Side-chain swaps in an antibody Fv modelled against HPr

The target is the phosphocarrier protein HPr from Paenibacillaceae.

Target sequence: MLTKTFTIQNPTGLHARPATLFVQKATSFPCEVNVIKGTKKINGKSIMGLMTLGAKLGEQITLEITGEQAEQAMEELGKLLMSVHG

Starting Fv, numbered sequentially along each chain: VH: EVQLQQSGAELVKPGASVKLSCKASGYTFTSYAMYWVKQRPGQGPEWIGEIYPRSDVTKFNEKFKSKATLTVDKSSSTAYIQLSSLTSEDSAVYYCSSSHYDYESDRISEYWGQGTTLTVSS VL: DVVMTQTPKFLLVSAGDRVTITCKASQSVLDMLAWYQQKPGQSPKLLIYYASNRYTGVPDRFTGSGYGTDFTFTISAVQAEDLAVYFCQQTLLRPYTFGGGTKLEIK

This is the structural model for those sequences.
């Protein structure tokens, strides 16, 4: 199990478009992906989970990834969390 | 030292099938995906797809989904691409490649095989 | 699929010249863009990843920049050994598409 914490850099936070891209990428991996904000833990392959999480600029998100390709998934998903969307 | 050693050049007839190999050494084969890339002379490369060696899960460029089959042999740390119903359009150099991300150091290392030339000729 | 449009297709320059190659993506790929060098008869070699990070061992005359859809690759002072084809690849969305390449020749 890999864990890493990221600070959201997107000025608009993790809403519809960034969340959709995250789920699309997460679903492409065979590993289990969990996204944690504070006491909330959601399935990173669930669009409804991510939308409910409501992460905003400057908030911390922890990724918890288990299984095959976990390192590659951490790289790609972490890059998305740190990205500035348009 | 990481190496991706590919099989030798192939000359085949249209309509046949061919299986090309990529033997990995110097890293844990089941930890990283293997990518396959096609390159025709004078053209940019095309990403064919990838395989996850532990689970045999594959992801394909839709263009190649019915042309290529990706497999692995974990015991020999070897990846394979099988190309079916060959035509002259399949004549190209085929590369295997693997990108390695180190979670702790946040570093990327990238490795390529030397390429296998496939010639489809009547 | 994300279409990568690379220009120019061909450059003939003198040693010491500054070279600029561009790639345009048909949709945003963030900074998830790589640049490769391919010398005659060799496999591609990674030069730049995430638009601007030099890969290990790559000389600092090779630089990259850009974000979103417009990306630039520069060789600040071309050397004879830089004779190669150069191409970009977006690495955000499968299939991970490449540019058509730029053939660099030295007079």
């Amino acid at each position: 199990m890999l864990t890493k914490t990221f600070t959201i850099q997107n000025p608009t936070g993790l809403h519809a478009r960034p969340a959709t891209l995250f789920v699309q990428k997460a679903t492409s991996f065979p590993c289990e992906v969990n996204v944690i904000k504070g006491t909330k833990k959601i399935n990173g392959k669930s669009i409804m989970g991510l939308m409910t999480l409501g992460a905003k600029l400057g908030e911390q998100i922890t990724l918890e990834i288990t299984g095959e390709q976990a390192e590659q998934a951490m790289e790609e998903l972490g890059k998305l969390l740190m990205s500035v969307h348009g | 030292e990481v190496q991706l050693q590919q099989s030798g050049a192939e000359l085949v007839k249209p309509g046949a099938s061919v299986k090309l190999s990529c033997k990995a050494s110097g890293y844990t084969f089941t930890s990283y995906a293997m990518y396959w890339v096609k390159q025709r002379p004078g053209q940019g490369p095309e990403w064919i797809g990838e395989i996850y060696p532990r689970s045999d899960v594959t992801k394909f460029n839709e263009k190649f989904k019915s042309k290529a089959t990706l497999t692995v042999d974990k015991s020999s740390s070897t990846a394979y691409i099988q190309l079916s119903s060959l035509t002259s359009e399949d004549s190209a150099v085929y590369y295997c490649s693997s990108s390695h991300y180190d979670y702790e150091s946040d570093r990327i290392s990238e490795y390529w095989g030397q390429g296998t030339t496939l010639t489809v000729s009547s | 699929d994300v279409v990568m449009t690379q220009t120019p297709k061909f450059l003939l320059v003198s040693a010491g010249d500054r070279v600029t190659i561009t790639c345009k993506a048909s949709q945003s790929v963030l900074d998830m863009l790589a640049w490769y060098q391919q010398k005659p008869g060799q496999s591609p070699k990674l030069l730049i990843y995430y638009a601007s990070n030099r890969y290990t061992g790559v000389p600092d005359r090779f630089t990259g920049s850009g974000y979103g859809t417009d990306f630039t690759f520069t060789i600040s002072a071309v050397q004879a050994e830089d004779l190669a084809v150069y191409f970009c690849q977006q690495t955000l969305l499968r299939p991970y598409t490449f540019g058509g390449g730029t053939k660099l020749e030295i007079k």

All structures and outcomes here are computed predictions of the interface, not measurements.

The first mutant is VL Y50R+Y96I. VL Y50 hydrogen-bonds to target E75 and rests against target K79, while VL Y96 only grazes target K25 and E76. Predicted affinity after these swaps is far below that of the starting Fv, which remains the working design. The mutant cannot be placed reliably on the target. Arginine might suit target E75, but it trades a ring for a positive charge beside target K79, and losing the second tyrosine may also matter.

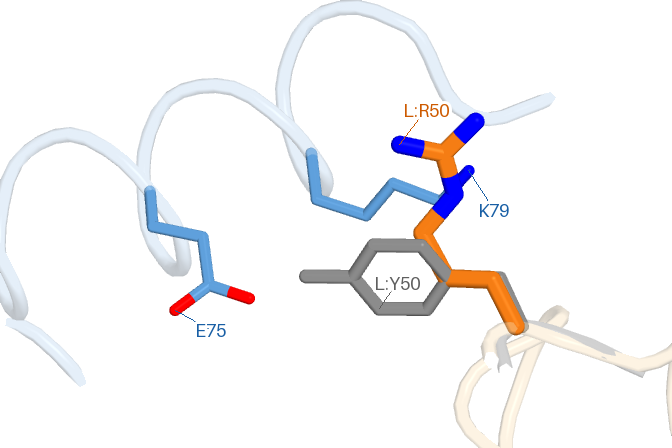
VL Y50R is overlaid on the earlier pose beside target E75 and K79, with the old side chain gray, the new one orange and target residues blue. Each close-up shows one of several predicted models, with close polar atoms joined by dashes; the description keeps to bonds found in a majority of the models.

Next comes VH S99R + VL L30P. VH S99 hardly reaches target Q72, and VL L30 lies against target H85. Compared with the working design, this pair is predicted to enhance affinity, and both swaps are kept. VH R99 forms a salt bridge with target E75, VL P30 sits against target L21, and VL M32 loses its packing with target L80. A long, positive side chain reaching an acidic helix is a plausible source of the gain, though the proline may share the credit.

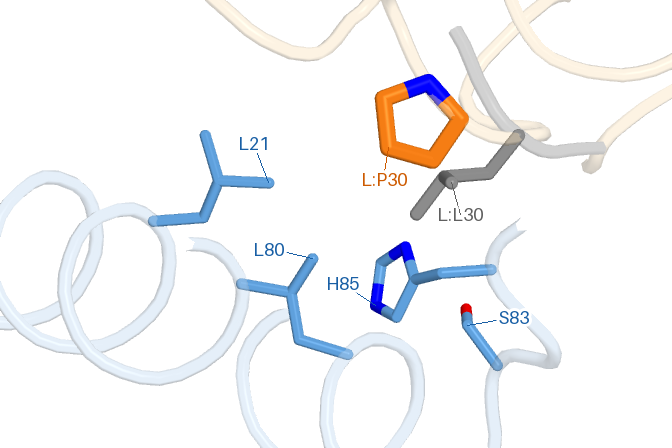
VL L30P is shown with target L21, L80, S83 and H85.

VH Y101W enlarges a CDR-H3 ring that lies against target E71 and E75. If we introduce it, we see looser predicted binding, so the tyrosine stays. Tryptophan keeps both contacts and adds target M74, and hydrogen bonds appear from VH Y35 to target Q72 and from the VL T91 backbone to target K25. However, VH D106 loses its salt bridge with target K4, which may cost more than the added contacts return.

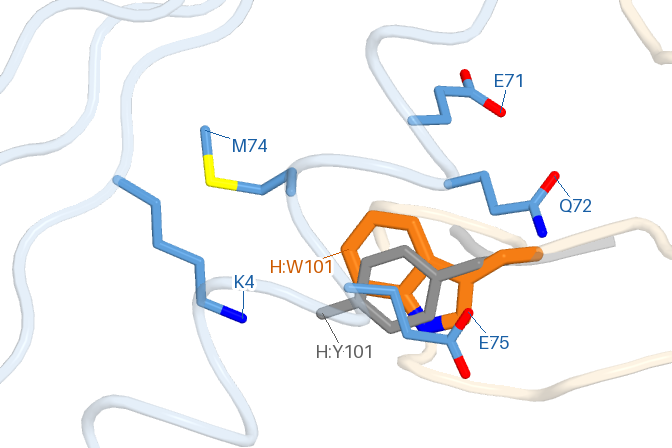
VH Y101W is shown with target K4, E71, Q72, M74 and E75.

VH R99I + VL L93P replaces the arginine paired with target E75 and a CDR-L3 leucine touching target Q24. Modelled binding after these swaps is greatly reduced, and neither is kept. No dependable bound structure emerges. Isoleucine cannot form the salt bridge, and proline may distort its loop, so either could be responsible.

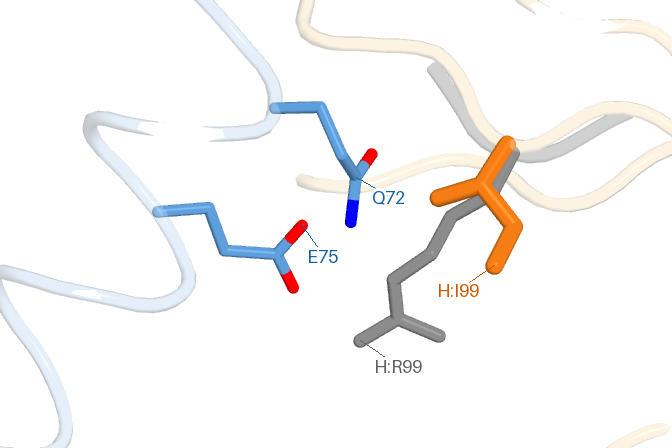
VH R99I is overlaid on the earlier pose beside target Q72 and E75.

VH D106V + VL D31E changes two aspartates, which form salt bridges with target K4 and K79 respectively. Predicted affinity after the pair is reduced, so both aspartates stay. VH V106 merely brushes target E75, and VL E31 touches target K79 without bridging to it. VH Y101 gains contacts with target Q72 and E76, and VL P30 with target L80, but VH R99 loses its salt bridge and VH S55 its backbone hydrogen bond to target E68. The lost charge pairs probably outweigh the gains. Notice that keeping a charge does not guarantee keeping its salt bridge.

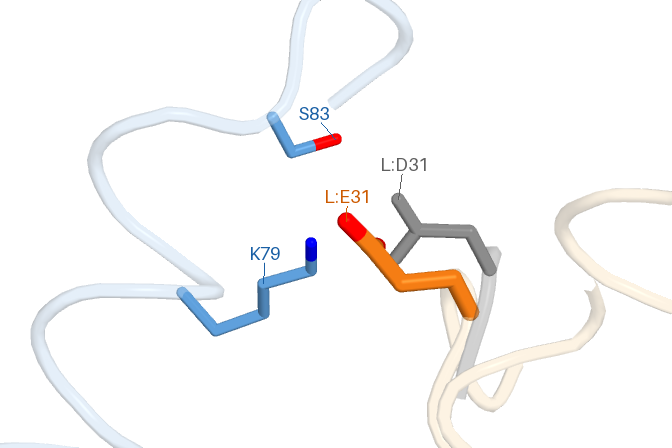
VL D31E is shown with target K79 and S83.

VL L92K alters a CDR-L3 residue whose backbone hydrogen-bonds to target K25. Compared with the working design, it is predicted to reduce affinity sharply, and it is dropped. The mutant has no trustworthy placement, but repulsion between the new lysine and target K25 is a reasonable guess. A side chain can matter even where the contact runs through the backbone.

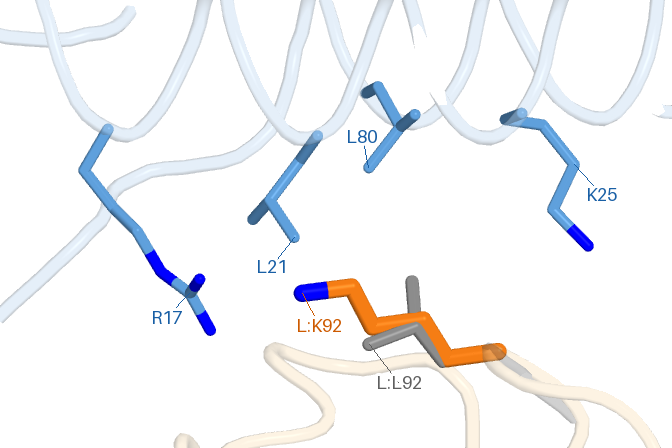
VL L92K is overlaid on the earlier pose beside target R17, L21, K25 and L80.

VH R99P + VL D31K changes the salt-bridge partners of target E75 and K79. If we introduce both, we see far looser predicted binding, and the working design stands. The bound arrangement is uncertain. Proline offers no charge to target E75 and lysine would face a like charge at target K79, so both swaps may hurt.

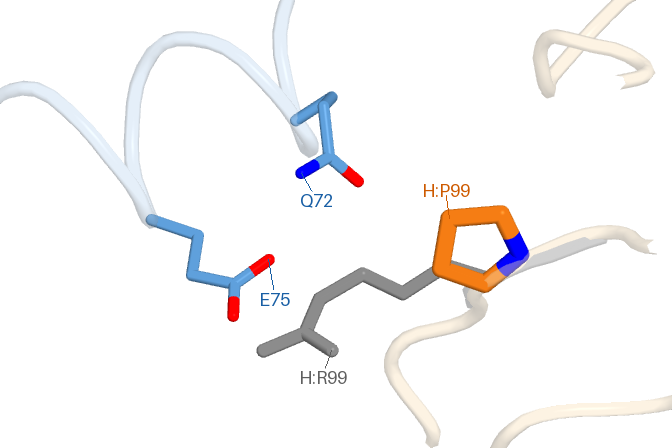
VH R99P is overlaid on the earlier pose beside target Q72 and E75.

VH R99G + VL L93F returns to the residues contacting target E75 and Q24. Computed binding after these swaps is much weaker, and both are discarded. Again there is no reliable complex to inspect. Glycine gives up the salt bridge and may loosen CDR-H3, while phenylalanine may crowd target Q24.

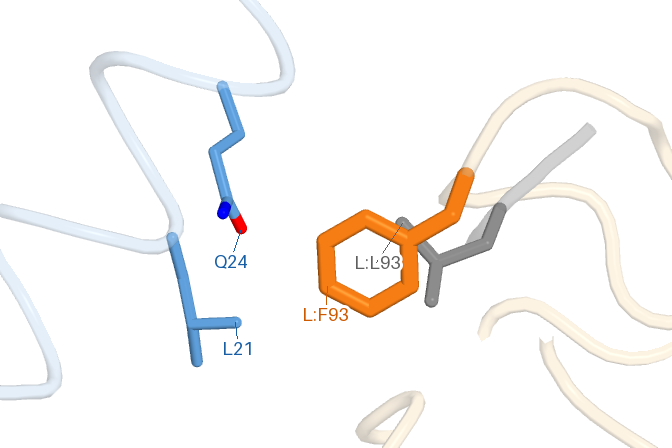
VL L93F is shown with target L21 and Q24.

In VH T30K + VL M32F, the old threonine only skims target E68 and the old methionine only skims target K79. Predicted affinity after the pair is improved, and both swaps join the working design. VH K30 still scarcely reaches target E68, whereas VL F32 lies against target E76, K79 and L80. A rigid ring covering the nonpolar parts of these helix side chains seems the likelier cause, although attraction between VH K30 and target E68 cannot be excluded.

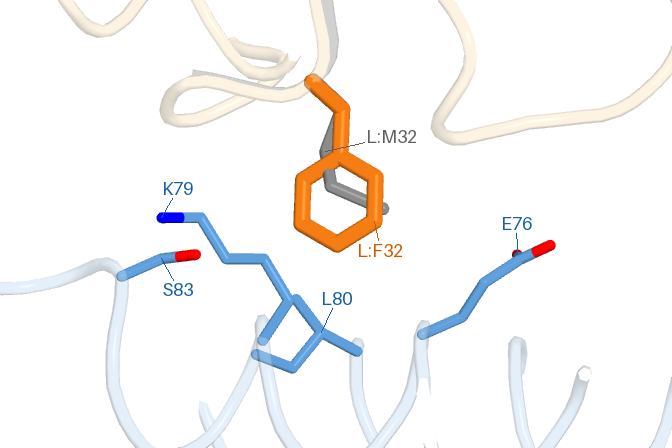
VL M32F is shown with target E76, K79, L80 and S83.

VH Y52F+Y101F removes two hydroxyls. VH Y52 rests on target P30, E68 and Q69, and VH Y101 on target E71 and E75. Compared with the working design, the pair is predicted to reduce affinity, so both tyrosines stay. The rings keep their partners, and VL T91 and R94 gain contacts, but the salt bridges from VH R99 and D106 disappear, as does the packing of VH Y103 against target K4. One or both hydroxyls may help position the loops, though their direct contacts do not show how.

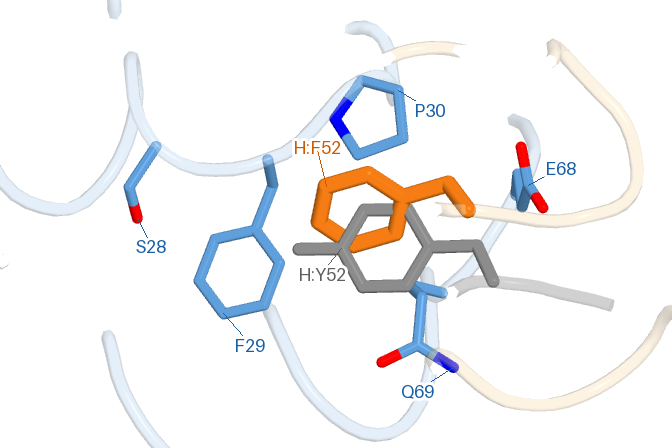
VH Y52F is shown with target S28, F29, P30, E68 and Q69.

VH R99N + VL P30L replaces the partner of target E75 and restores the original leucine where proline touches target L21. If we introduce these, we see much looser modelled binding, and neither is carried forward. VH N99 makes no lasting contact, VL L30 only grazes target A16 and M51, and VL F32 loses target E76. Every mutant that replaces VH R99 has fared much worse, which suggests its salt bridge matters, but each also carries a second swap.

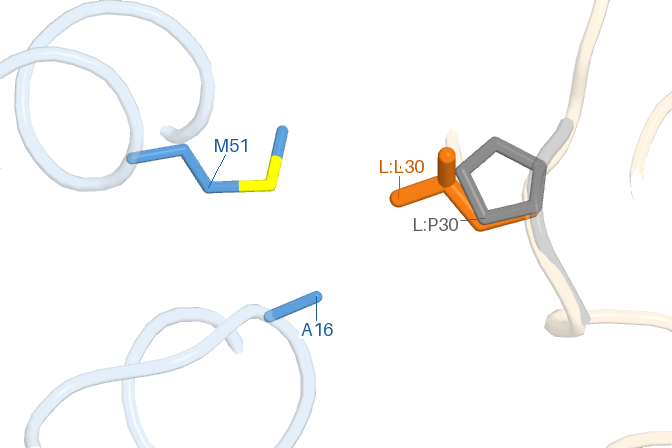
VL P30L is shown with target A16 and M51, with the old binder overlaid on the new pose.

VL D31G+F32Y changes neighbours in CDR-L1. VL D31 bridges to target K79 and hydrogen-bonds to target S83, while VL F32 covers target E76, K79 and L80. Expected binding after the pair is greatly reduced, and it is set aside. No convincing complex is found. Glycine cannot make either side-chain bond, and the added hydroxyl may fit poorly near target L80.

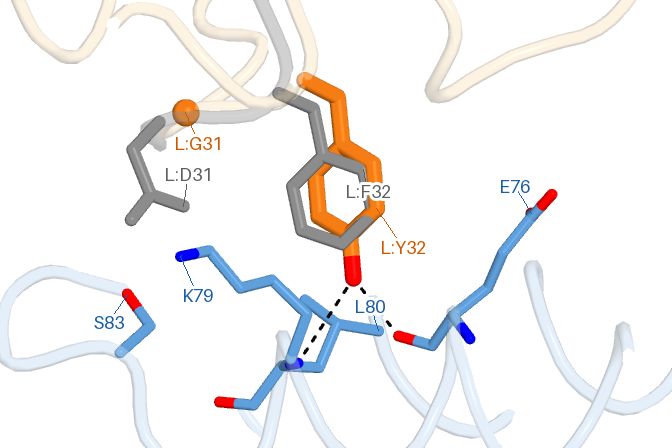
VL D31G+F32Y is shown with target E76, K79, L80 and S83.

In VH S55Y+D106E, the old serine holds target E68 through backbone and side-chain hydrogen bonds, and the old aspartate pairs with target K4. Predicted affinity after these swaps is far lower, so neither is adopted. VH E106 keeps the salt bridge, but VH Y55 only leans on target E68. VH Y103 also loses its packing with target K4, while VL T91 gains a backbone bond to target K25. The two lost hydrogen bonds are the likeliest cause, though the longer glutamate may contribute.

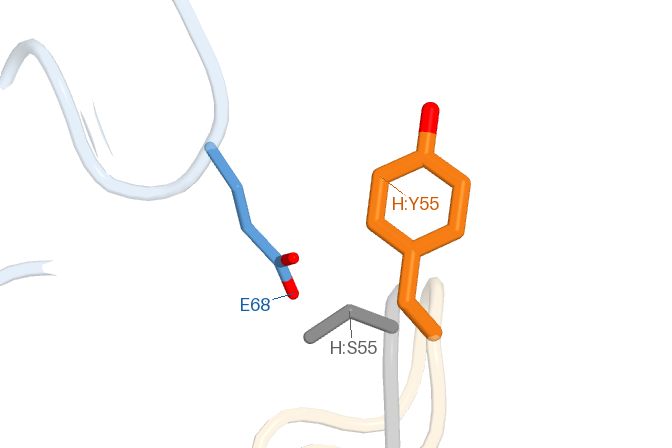
VH S55Y is shown with target E68.

VH S55T+I108L changes the same serine and an isoleucine resting against target E75. Compared with the working design, this pair is predicted to reduce affinity, and it is not kept. VH T55 retains the side-chain hydrogen bond to target E68 and packs against it, but loses the backbone bond. VH L108 hardly reaches target E75, and VH D106 loses its salt bridge. New contacts from VL T91 and R94 apparently do not compensate, suggesting that exact shape matters at one or both sites.

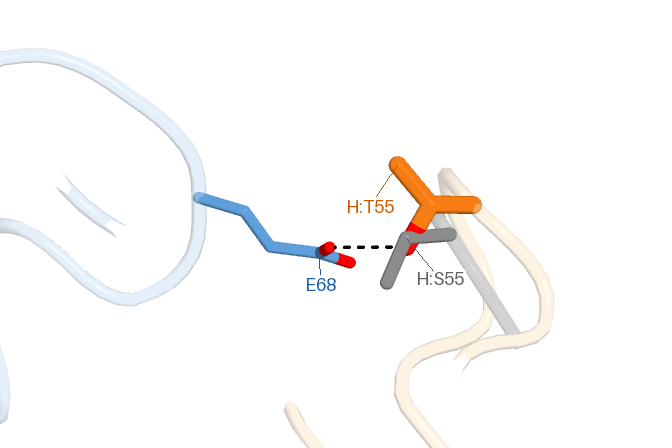
VH S55T is shown with target E68.

VL L93S replaces a leucine that now only brushes target Q24. If we introduce it, we see tighter predicted binding, and the swap is kept. The serine has no stable target contact. Elsewhere, VH Y101 gains packing with target M74, while hydrogen bonds are lost from VH Y103 to the target T3 backbone and from VL R94 to the target S28 side chain. These contacts do not clearly explain the gain.

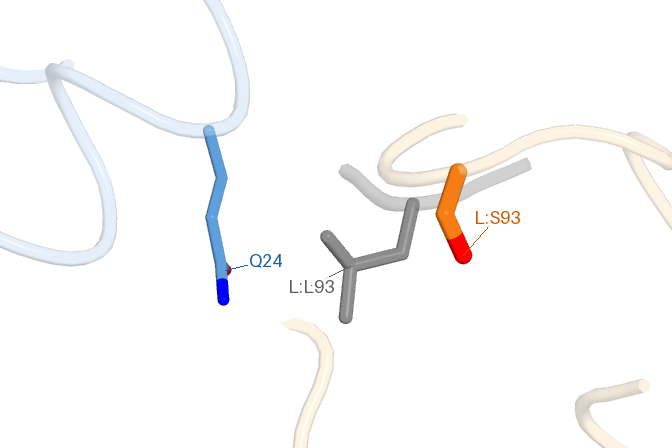
VL L93S is shown with target Q24.

The best design overall carries VH T30K+S99R and VL L30P+M32F+L93S. It is predicted to bind far better than the starting Fv, and its interface is modelled with confidence.

Final Fv: VH: EVQLQQSGAELVKPGASVKLSCKASGYTFKSYAMYWVKQRPGQGPEWIGEIYPRSDVTKFNEKFKSKATLTVDKSSSTAYIQLSSLTSEDSAVYYCSSRHYDYESDRISEYWGQGTTLTVSS VL: DVVMTQTPKFLLVSAGDRVTITCKASQSVPDFLAWYQQKPGQSPKLLIYYASNRYTGVPDRFTGSGYGTDFTFTISAVQAEDLAVYFCQQTLSRPYTFGGGTKLEIK

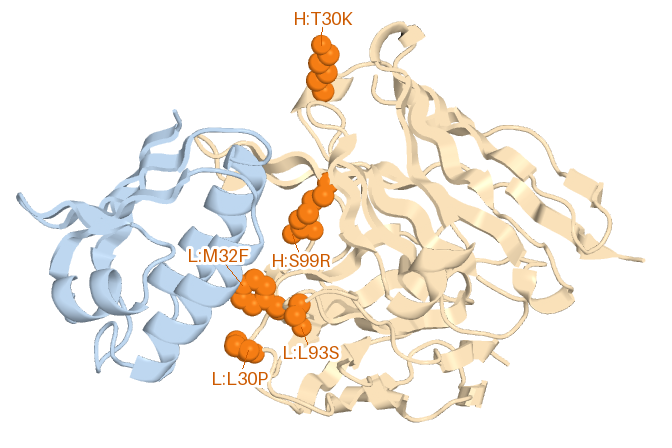
The final complex is shown with the target pale blue, the binder pale orange and side chains that differ from the start as orange spheres.

Against this target, the predictions favor three matched charges: VH R99 for target E75, VH D106 for target K4, and VL D31 for target K79. Around them they favor aromatic rings, with VL F32 over target E76, K79 and L80, VL Y50 at target E75 and K79, and VH Y52, Y101 and Y103 near target P30, E71 and L2 respectively. They also favor a small hydrogen-bonding serine at VH 55 for target E68, and serine over leucine at VL 93. VH I108 against target E75 and VL P30 against target L21 complete the favored packing.

The predictions argue against positive side chains at VL 31, 50 and 92, all near target lysines, and against replacing VH R99 or enlarging VH S55 or Y101. Most of this evidence comes from paired swaps, and only VH Y101W, VL L92K and VL L93S are tested alone. Even conservative swaps call for care, because several mutants that gain contacts also lose a salt bridge and are predicted to bind more weakly.